# Refining a minibinder against a Fis family regulator

The target was a sigma-54-dependent Fis family transcriptional regulator from a Spirochaetota bacterium.

Target sequence: MKDILARILIVDDEDIVLKSCLRVLQKLDYEIDTAYSGQTALDNLEKKKYDIVVTDLMMPGMDGMQLLEEIKKRYPDVIVIIFTGYATVDTTRQALKAGAFDYIPKPFTPDELRNVIDNAVKSLKNKK

Starting binder sequence: DEEKQLKRFIKLYGKFVKYDSKELRLFLKIYESVKDDEELKEIFLDYLDLLIFAILFYSKKGDVKGFEKQFKKSIEGLRNEIKEAKEKNQ

The predicted pose of the binder on its target:
């Protein structure tokens, strides 16, 4: 039985983004769930423990800044990474100041996604 | 179906970029060089799927130059990953 390296929740309202992340990450030793909204992401976080949340900032309803702030309040050990496809430089900077670990550009290459996730996973392991 | 996805990308490329490019020819040459090696082909297919995402993204914005920059970056990443995979299997 292989041990999983991390439990990851991918949050984006665009199916193509979720499918792209799964394509790249499913081949690795991660457990990956997806959510289509900030509220659905919070519902998942109440039911299951995640190490990493990757979220778009621009979502209808609860946006990614609201999700980031709520996660850091309720689940301070969860690493939050943001997607920066539709966000301005200013909103990306605000997210980082609010406690986001890093960002992933949209569109992304497979290695850009893998590298940011790998760095987050290494950050988790360094706590031990 | 890998061939259907590649044809889809070429069609989107022709409609959006509207000219033949060194980058497109290089990308197609890479496919021909890896299509018979399952490991290398899977690396190519990861990049192809994400390039379909990229061209749809930039098409909504009407930003050909943004896509071209992303495409060049993607080709560089693809070539590097293929090189690393070949070195690992020496």
């Amino acid at each position: 039985m292989k041990d999983i390296l991390a439990r990851i929740l991918i949050v984006d309202d665009e199916d193509i983004v979720l499918k792209s992340c799964l394509r790249v990450l499913q081949k690795l030793d991660y457990e990956i769930d997806t959510a289509y909204s900030g509220q659905t992401a919070l519902d998942n976080l109440e039911k299951k423990k995640y190490d990493i949340v990757v979220t778009d900032l621009m979502m209808p309803g609860m946006d990614g800044m609201q999700l980031l702030e709520e996660i850091k309040k309720r689940y301070p050990d969860v690493i939050v990474i943001i997607f920066t496809g539709y966000a301005t430089v200013d909103t990306t900077r605000q997210a980082l100041k609010a406690g986001a670990f890093d960002y992933i550009p949209k569109p992304f290459t497979p290695d850009e996604l893998r590298n940011v996730i790998d760095n987050a996973v290494k950050s988790l392991k360094n706590k031990k | 179906d890998e061939e259907k996805q590649l044809k889809r990308f070429i069609k989107l490329y022709g409609k959006f970029v509207k000219y033949d490019s060194k980058e497109l020819r290089l990308f197609l040459k890479i496919y021909e060089s890896v299509k018979d090696d399952e490991e290398l082909k899977e690396i190519f297919l990861d990049y192809l799927d994400l390039l379909i995402f990229a061209i749809l993204f930039y098409s909504k914005k009407g930003d050909v130059k943004g896509f071209e920059k992303q495409f060049k970056k993607s080709i560089e990443g693809l070539r590097n990953e293929i090189k690393e995979a070949k070195e690992k299997n020496q």

All structures and binding effects described here were predicted by computation, and none was measured.

## 1. L50->F

Against the starting binder, L50->F likely won on binding. The leucine, in binder helix 3, had rested against target S20, F108, T109 and P110. Phenylalanine kept those partners and also reached target C21, V24 and L113, suggesting that the larger ring filled this mostly hydrophobic patch better. Although binder Y47 lost its hydrogen bond to target D111, this mutant became the parent sequence.

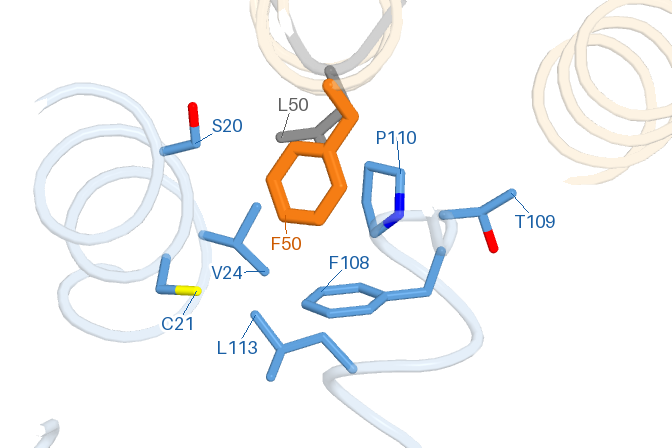
L50->F among target S20, C21, V24, F108, P110 and L113, with the old side chain gray, the new one orange and target residues blue. These views use one predicted model apiece and draw its polar contacts as dashes; the text follows the consensus of the predictions, so the two can differ.

## 2. E42->F + F50->I + F53->Y + E81->D

E42->F + F50->I + F53->Y + E81->D greatly weakened predicted binding. The mutant could not be placed reliably on the target. It had given up the acid pairing with target R23 and K27 and the ring at binder position 50, while adding a hydroxyl near target I16 and V17. Any of these might have hurt, and the parent sequence stayed.

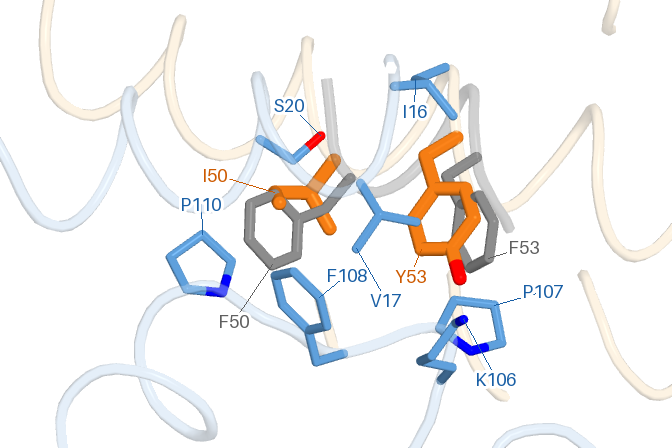
F50->I and F53->Y beside target I16, V17, S20, P107 and F108.

## 3. E42->D + L45->V + E81->D

For E42->D + L45->V + E81->D, the model expected binding to rise. Binder D42 kept the salt bridges to target R23 and K27 and added a backbone hydrogen bond with R23, which V45 touched as leucine had. In helix 4, the shorter D81 still paired with target R114 but no longer crowded the like charge of target D111.

Binder Y47 also regained its hydrogen bond, while D49 lost a salt bridge to target R23. No substitution could be credited alone, and all three entered the parent sequence.

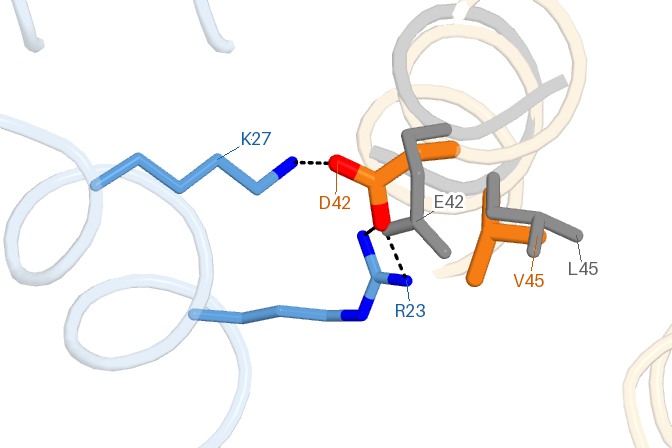
E42->D and L45->V beside target R23 and K27.

## 4. D42->E + D49->P + Y58->L

The binder next received D42->E + D49->P + Y58->L, and the predicted outcome was a steep decline. Binder E42 retained only the salt bridge to target R23, while L58 still met target P107. Binder D46 lost contact with target P110, and F50 with target C21. Proline lacks the backbone NH that a helix needs, so P49 may have distorted helix 3. The mutant was dropped.

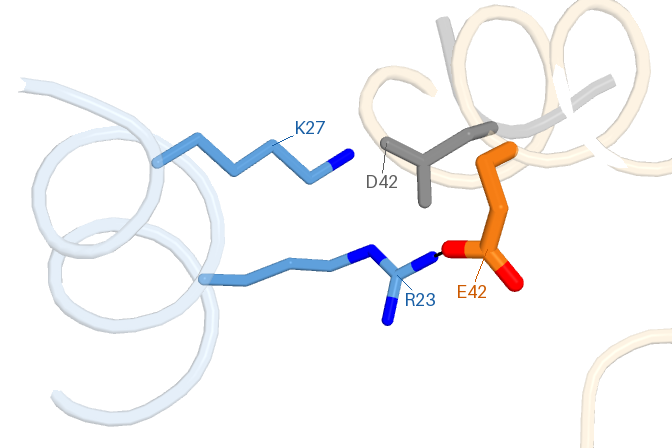
D42->E beside target R23 and K27.

## 5. D49->L + F53->S + A54->I

As for the D49->L + F53->S + A54->I mutant, it was predicted to bind much worse. No dependable complex emerged. In the parent sequence, F53 covered target I16, V17, K106 and P107, a surface too broad for serine. Isoleucine may also have been too bulky where binder A54 met target P107.

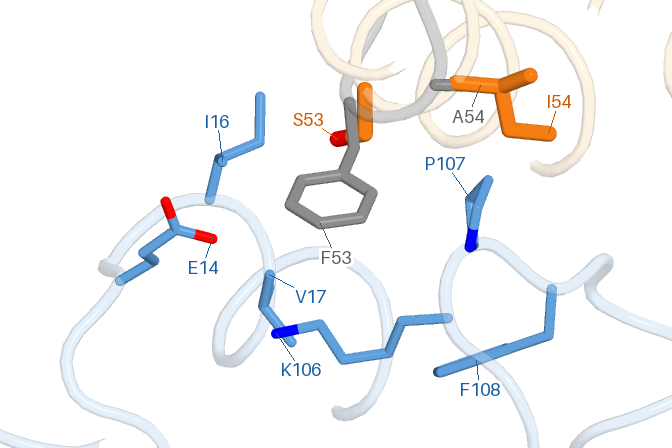
F53->S and A54->I near target I16, V17, K106 and P107.

## 6. A54->G + L56->Q + F57->R + K73->R

Against the parent sequence, A54->G + L56->Q + F57->R + K73->R likely lost heavily on binding. Its position on the target was uncertain. Binder A54 and F57 had both lain against target P107, so a helix-loosening glycine and a charged arginine plausibly undermined that nonpolar contact, though neither was isolated.

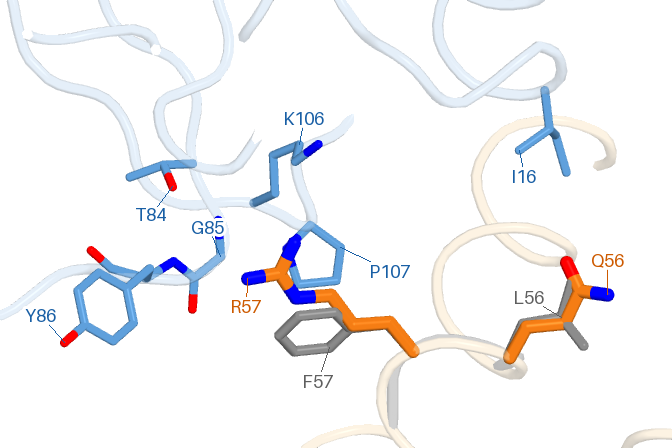
F57->R and L56->Q, overlaid on the earlier design's pose, near target I16, G85, Y86 and P107.

## 7. V45->D + Y47->D + F53->W

V45->D + Y47->D + F53->W sharply reduced predicted binding. The model found no convincing arrangement for the pair. Aspartate at binder position 47 replaced a hydrogen-bond donor to target D111 with a potentially repelling charge, and tryptophan may have overfilled the space of binder F53. The parent sequence was kept.

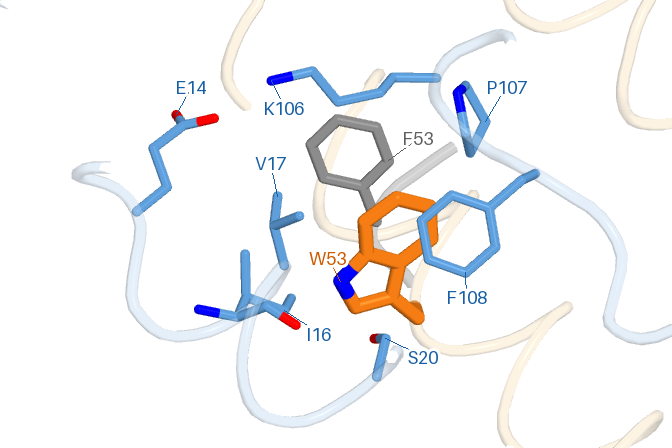
F53->W near target I16, V17, K106 and P107.

## 8. F57->Q

For F57->Q, binding was expected to fall steeply. The binder's phenylalanine had lain against target G85 and P107, whereas glutamine made no lasting contact. Glycine leaves the backbone exposed and proline offers a nonpolar ring, so this loop surface probably suited a flat aromatic better than a flexible amide. F57 stayed.

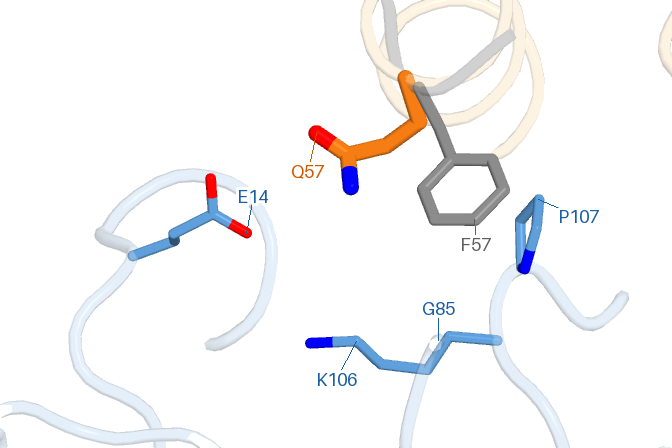
F57->Q near target G85, K106 and P107.

## 9. F50->L + A54->R + L56->V + K73->L

The substitutions F50->L + A54->R + L56->V + K73->L were made together, and the computed result was a large decline. No binding mode could be trusted. L50 had been workable in the starting binder, so that reversal probably did not explain everything. Arginine may have crowded target P107, and binder L73 could not replace the lysine's salt bridge to target E112.

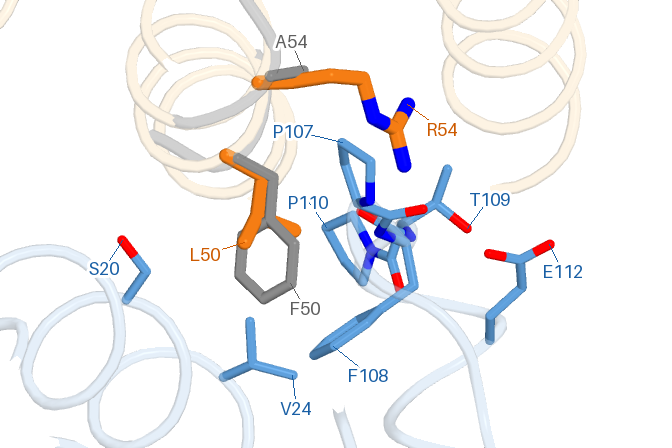
F50->L and A54->R, overlaid on the earlier design's pose, near target S20, V24, P107 and F108.

## 10. D42->T

The D42->T mutant was predicted to bind the target worse. Neutral threonine only grazed target K27, losing the aspartate's salt bridges and the backbone hydrogen bond with target R23. Binder D49 picked up R23, but D46 slipped from target P110, and F50 from target C21 and L113. The acid apparently helped seat helix 3, and it was retained.

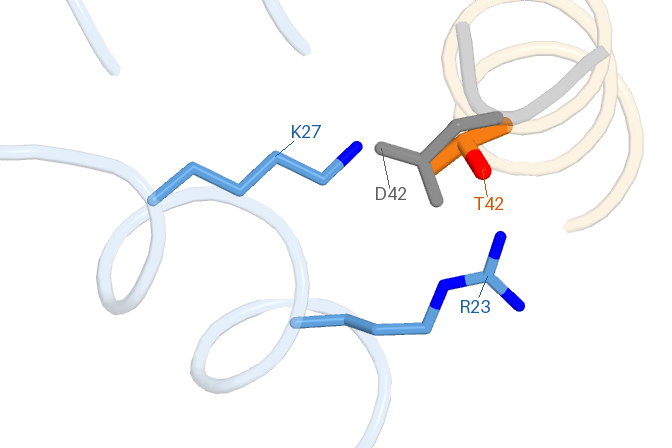
D42->T beside target R23 and K27.

## 11. Y47->R + F50->R + K73->R

Compared with the parent sequence, Y47->R + F50->R + K73->R likely lost on binding by a wide margin. The modelled complex was unreliable. Although arginine could in principle pair with target D111 or E112, binder R50 would have brought a charge into the hydrophobic patch around target V24, F108 and L113, a probable cost.

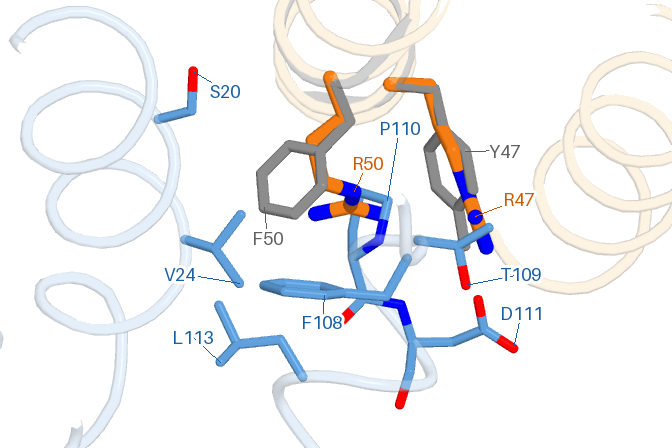
F50->R and Y47->R, overlaid on the earlier design's pose, near target V24, F108, P110, D111 and L113.

## 12. D46->N + L56->M + Y58->L

D46->N + L56->M + Y58->L severely weakened computed binding. The mutant had no well-defined placement. Binder D46 had formed salt bridges with target R23 and K27, which neutral asparagine could not reproduce. The ring of Y58 also left target P107, while L56 had only brushed target I16. Their shares of the loss remained unresolved.

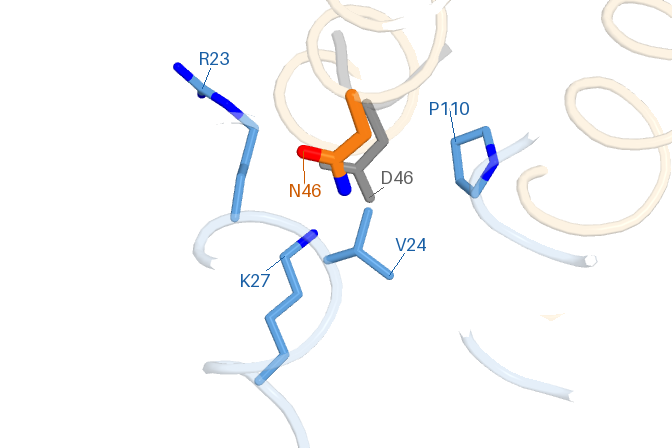
D46->N near target R23, V24, K27 and P110.

## 13. D42->T + D46->T + Y47->Q + F57->Y

For D42->T + D46->T + Y47->Q + F57->Y, the model expected a large fall in binding. It could not settle on a complex. The binder's main acids facing target R23 and K27 were both gone, which probably compounded the loss seen with D42->T alone. That left the effects of Q47 and Y57 unknown, and the parent sequence unchanged.

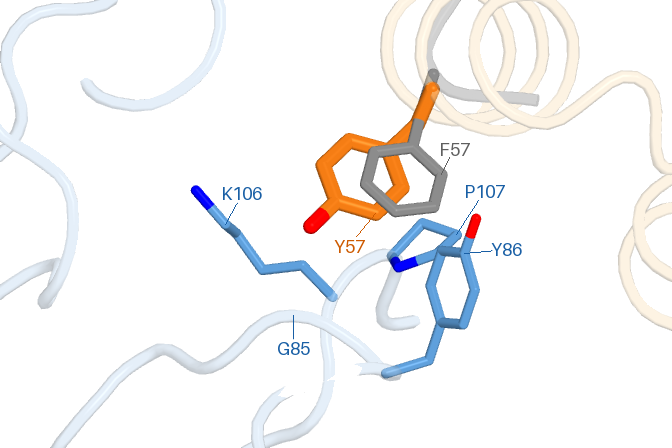
F57->Y near target G85, Y86, K106 and P107.

## 14. D49->P

D49->P was introduced alone, and the predicted outcome was a sharp decline. The aspartate had only skimmed target I16, S20 and R23. Proline pressed against S20, and binder F57 gained target Y86. However, binder D42 lost its backbone hydrogen bond with target R23, D46 left target P110, and F50 left target C21.

These losses echoed mutant 4 and supported the inference that proline disturbed helix 3. The parent sequence kept D49.

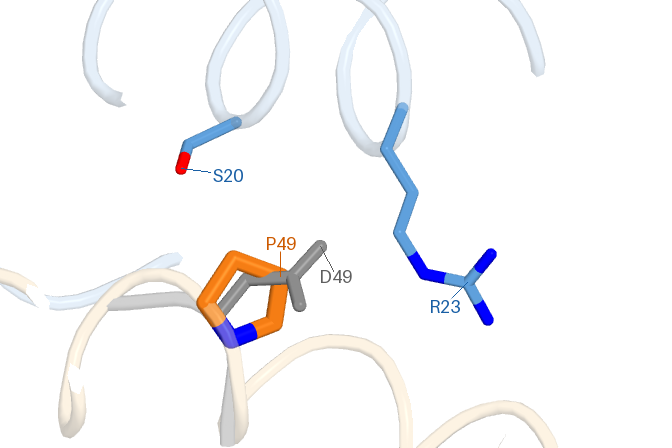
D49->P beside target S20 and R23.

## 15. Y47->F

With Y47->F, the binder was expected to hold the target less well. The ring still met target P110, but without the hydroxyl it could not hydrogen-bond to target D111. Binder F50 also lost touch with target L113. The hydroxyl seemed to be useful, so Y47 was kept.

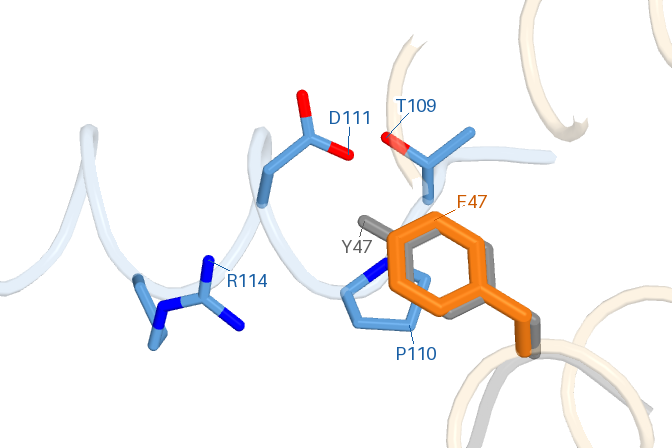
Y47->F near target T109, P110, D111 and R114.

## 16. L24->F + S33->K + Q70->F + E84->A

Against the parent sequence, L24->F + S33->K + Q70->F + E84->A likely won on binding. In binder helix 4, Q70 had touched only target P107, whereas F70 extended across P107, F108 and T109. Binder positions 24 and 33, in helix 2, and 84, in helix 4, made no persistent target contact before or after. The broader coverage by F70 was a plausible explanation, but effects on the binder's own fold could not be excluded. All four substitutions were kept.

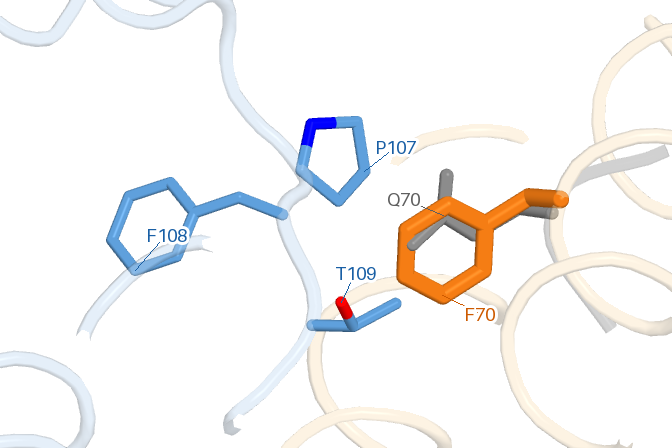
Q70->F beside target P107, F108 and T109.

## What this target wants from a binder

Mutant 16, which carried forward the substitutions of mutants 1 and 3, was the best design overall and was predicted to bind far better than the starting binder.

Final binder sequence: DEEKQLKRFIKLYGKFVKYDSKEFRLFLKIYEKVKDDEELKDIFVDYLDFLIFAILFYSKKGDVKGFEKFFKKSIEGLRNDIKAAKEKNQ

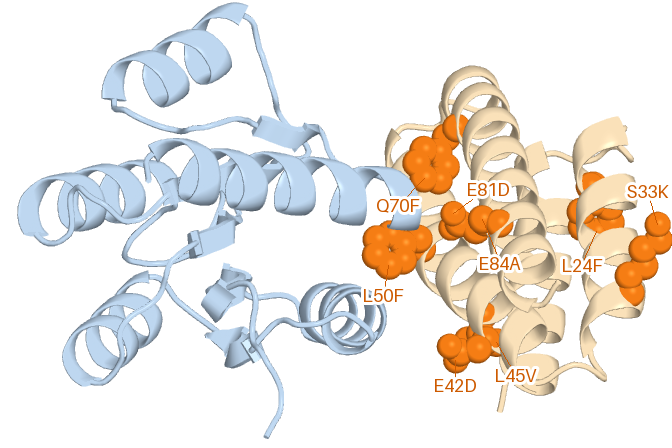
The final complex, with the target pale blue, the binder pale orange and side chains that differ from the start as orange spheres.

The predictions favored a nonpolar centre on binder helix 3. F50 filled the patch around target C21, V24 and F108, and F57 covered target G85 and P107, with single substitutions supporting each choice. Binder F53, the small A54, Y58 and, from helix 4, F70 also surrounded target P107, although these were only ever changed in combinations.

Around that centre, the predictions favored matched polar groups: binder D42 and D46 facing target R23 and K27, and the hydroxyl of binder Y47 facing target D111. On helix 4, the best design paired K73 with target E112 and the short acid D81 with target R114.

They argued against neutralizing the binder's acids at 42 and 46, putting polar or charged side chains in place of its central phenylalanines, and placing proline within helix 3, even where the original side chain hardly met the target.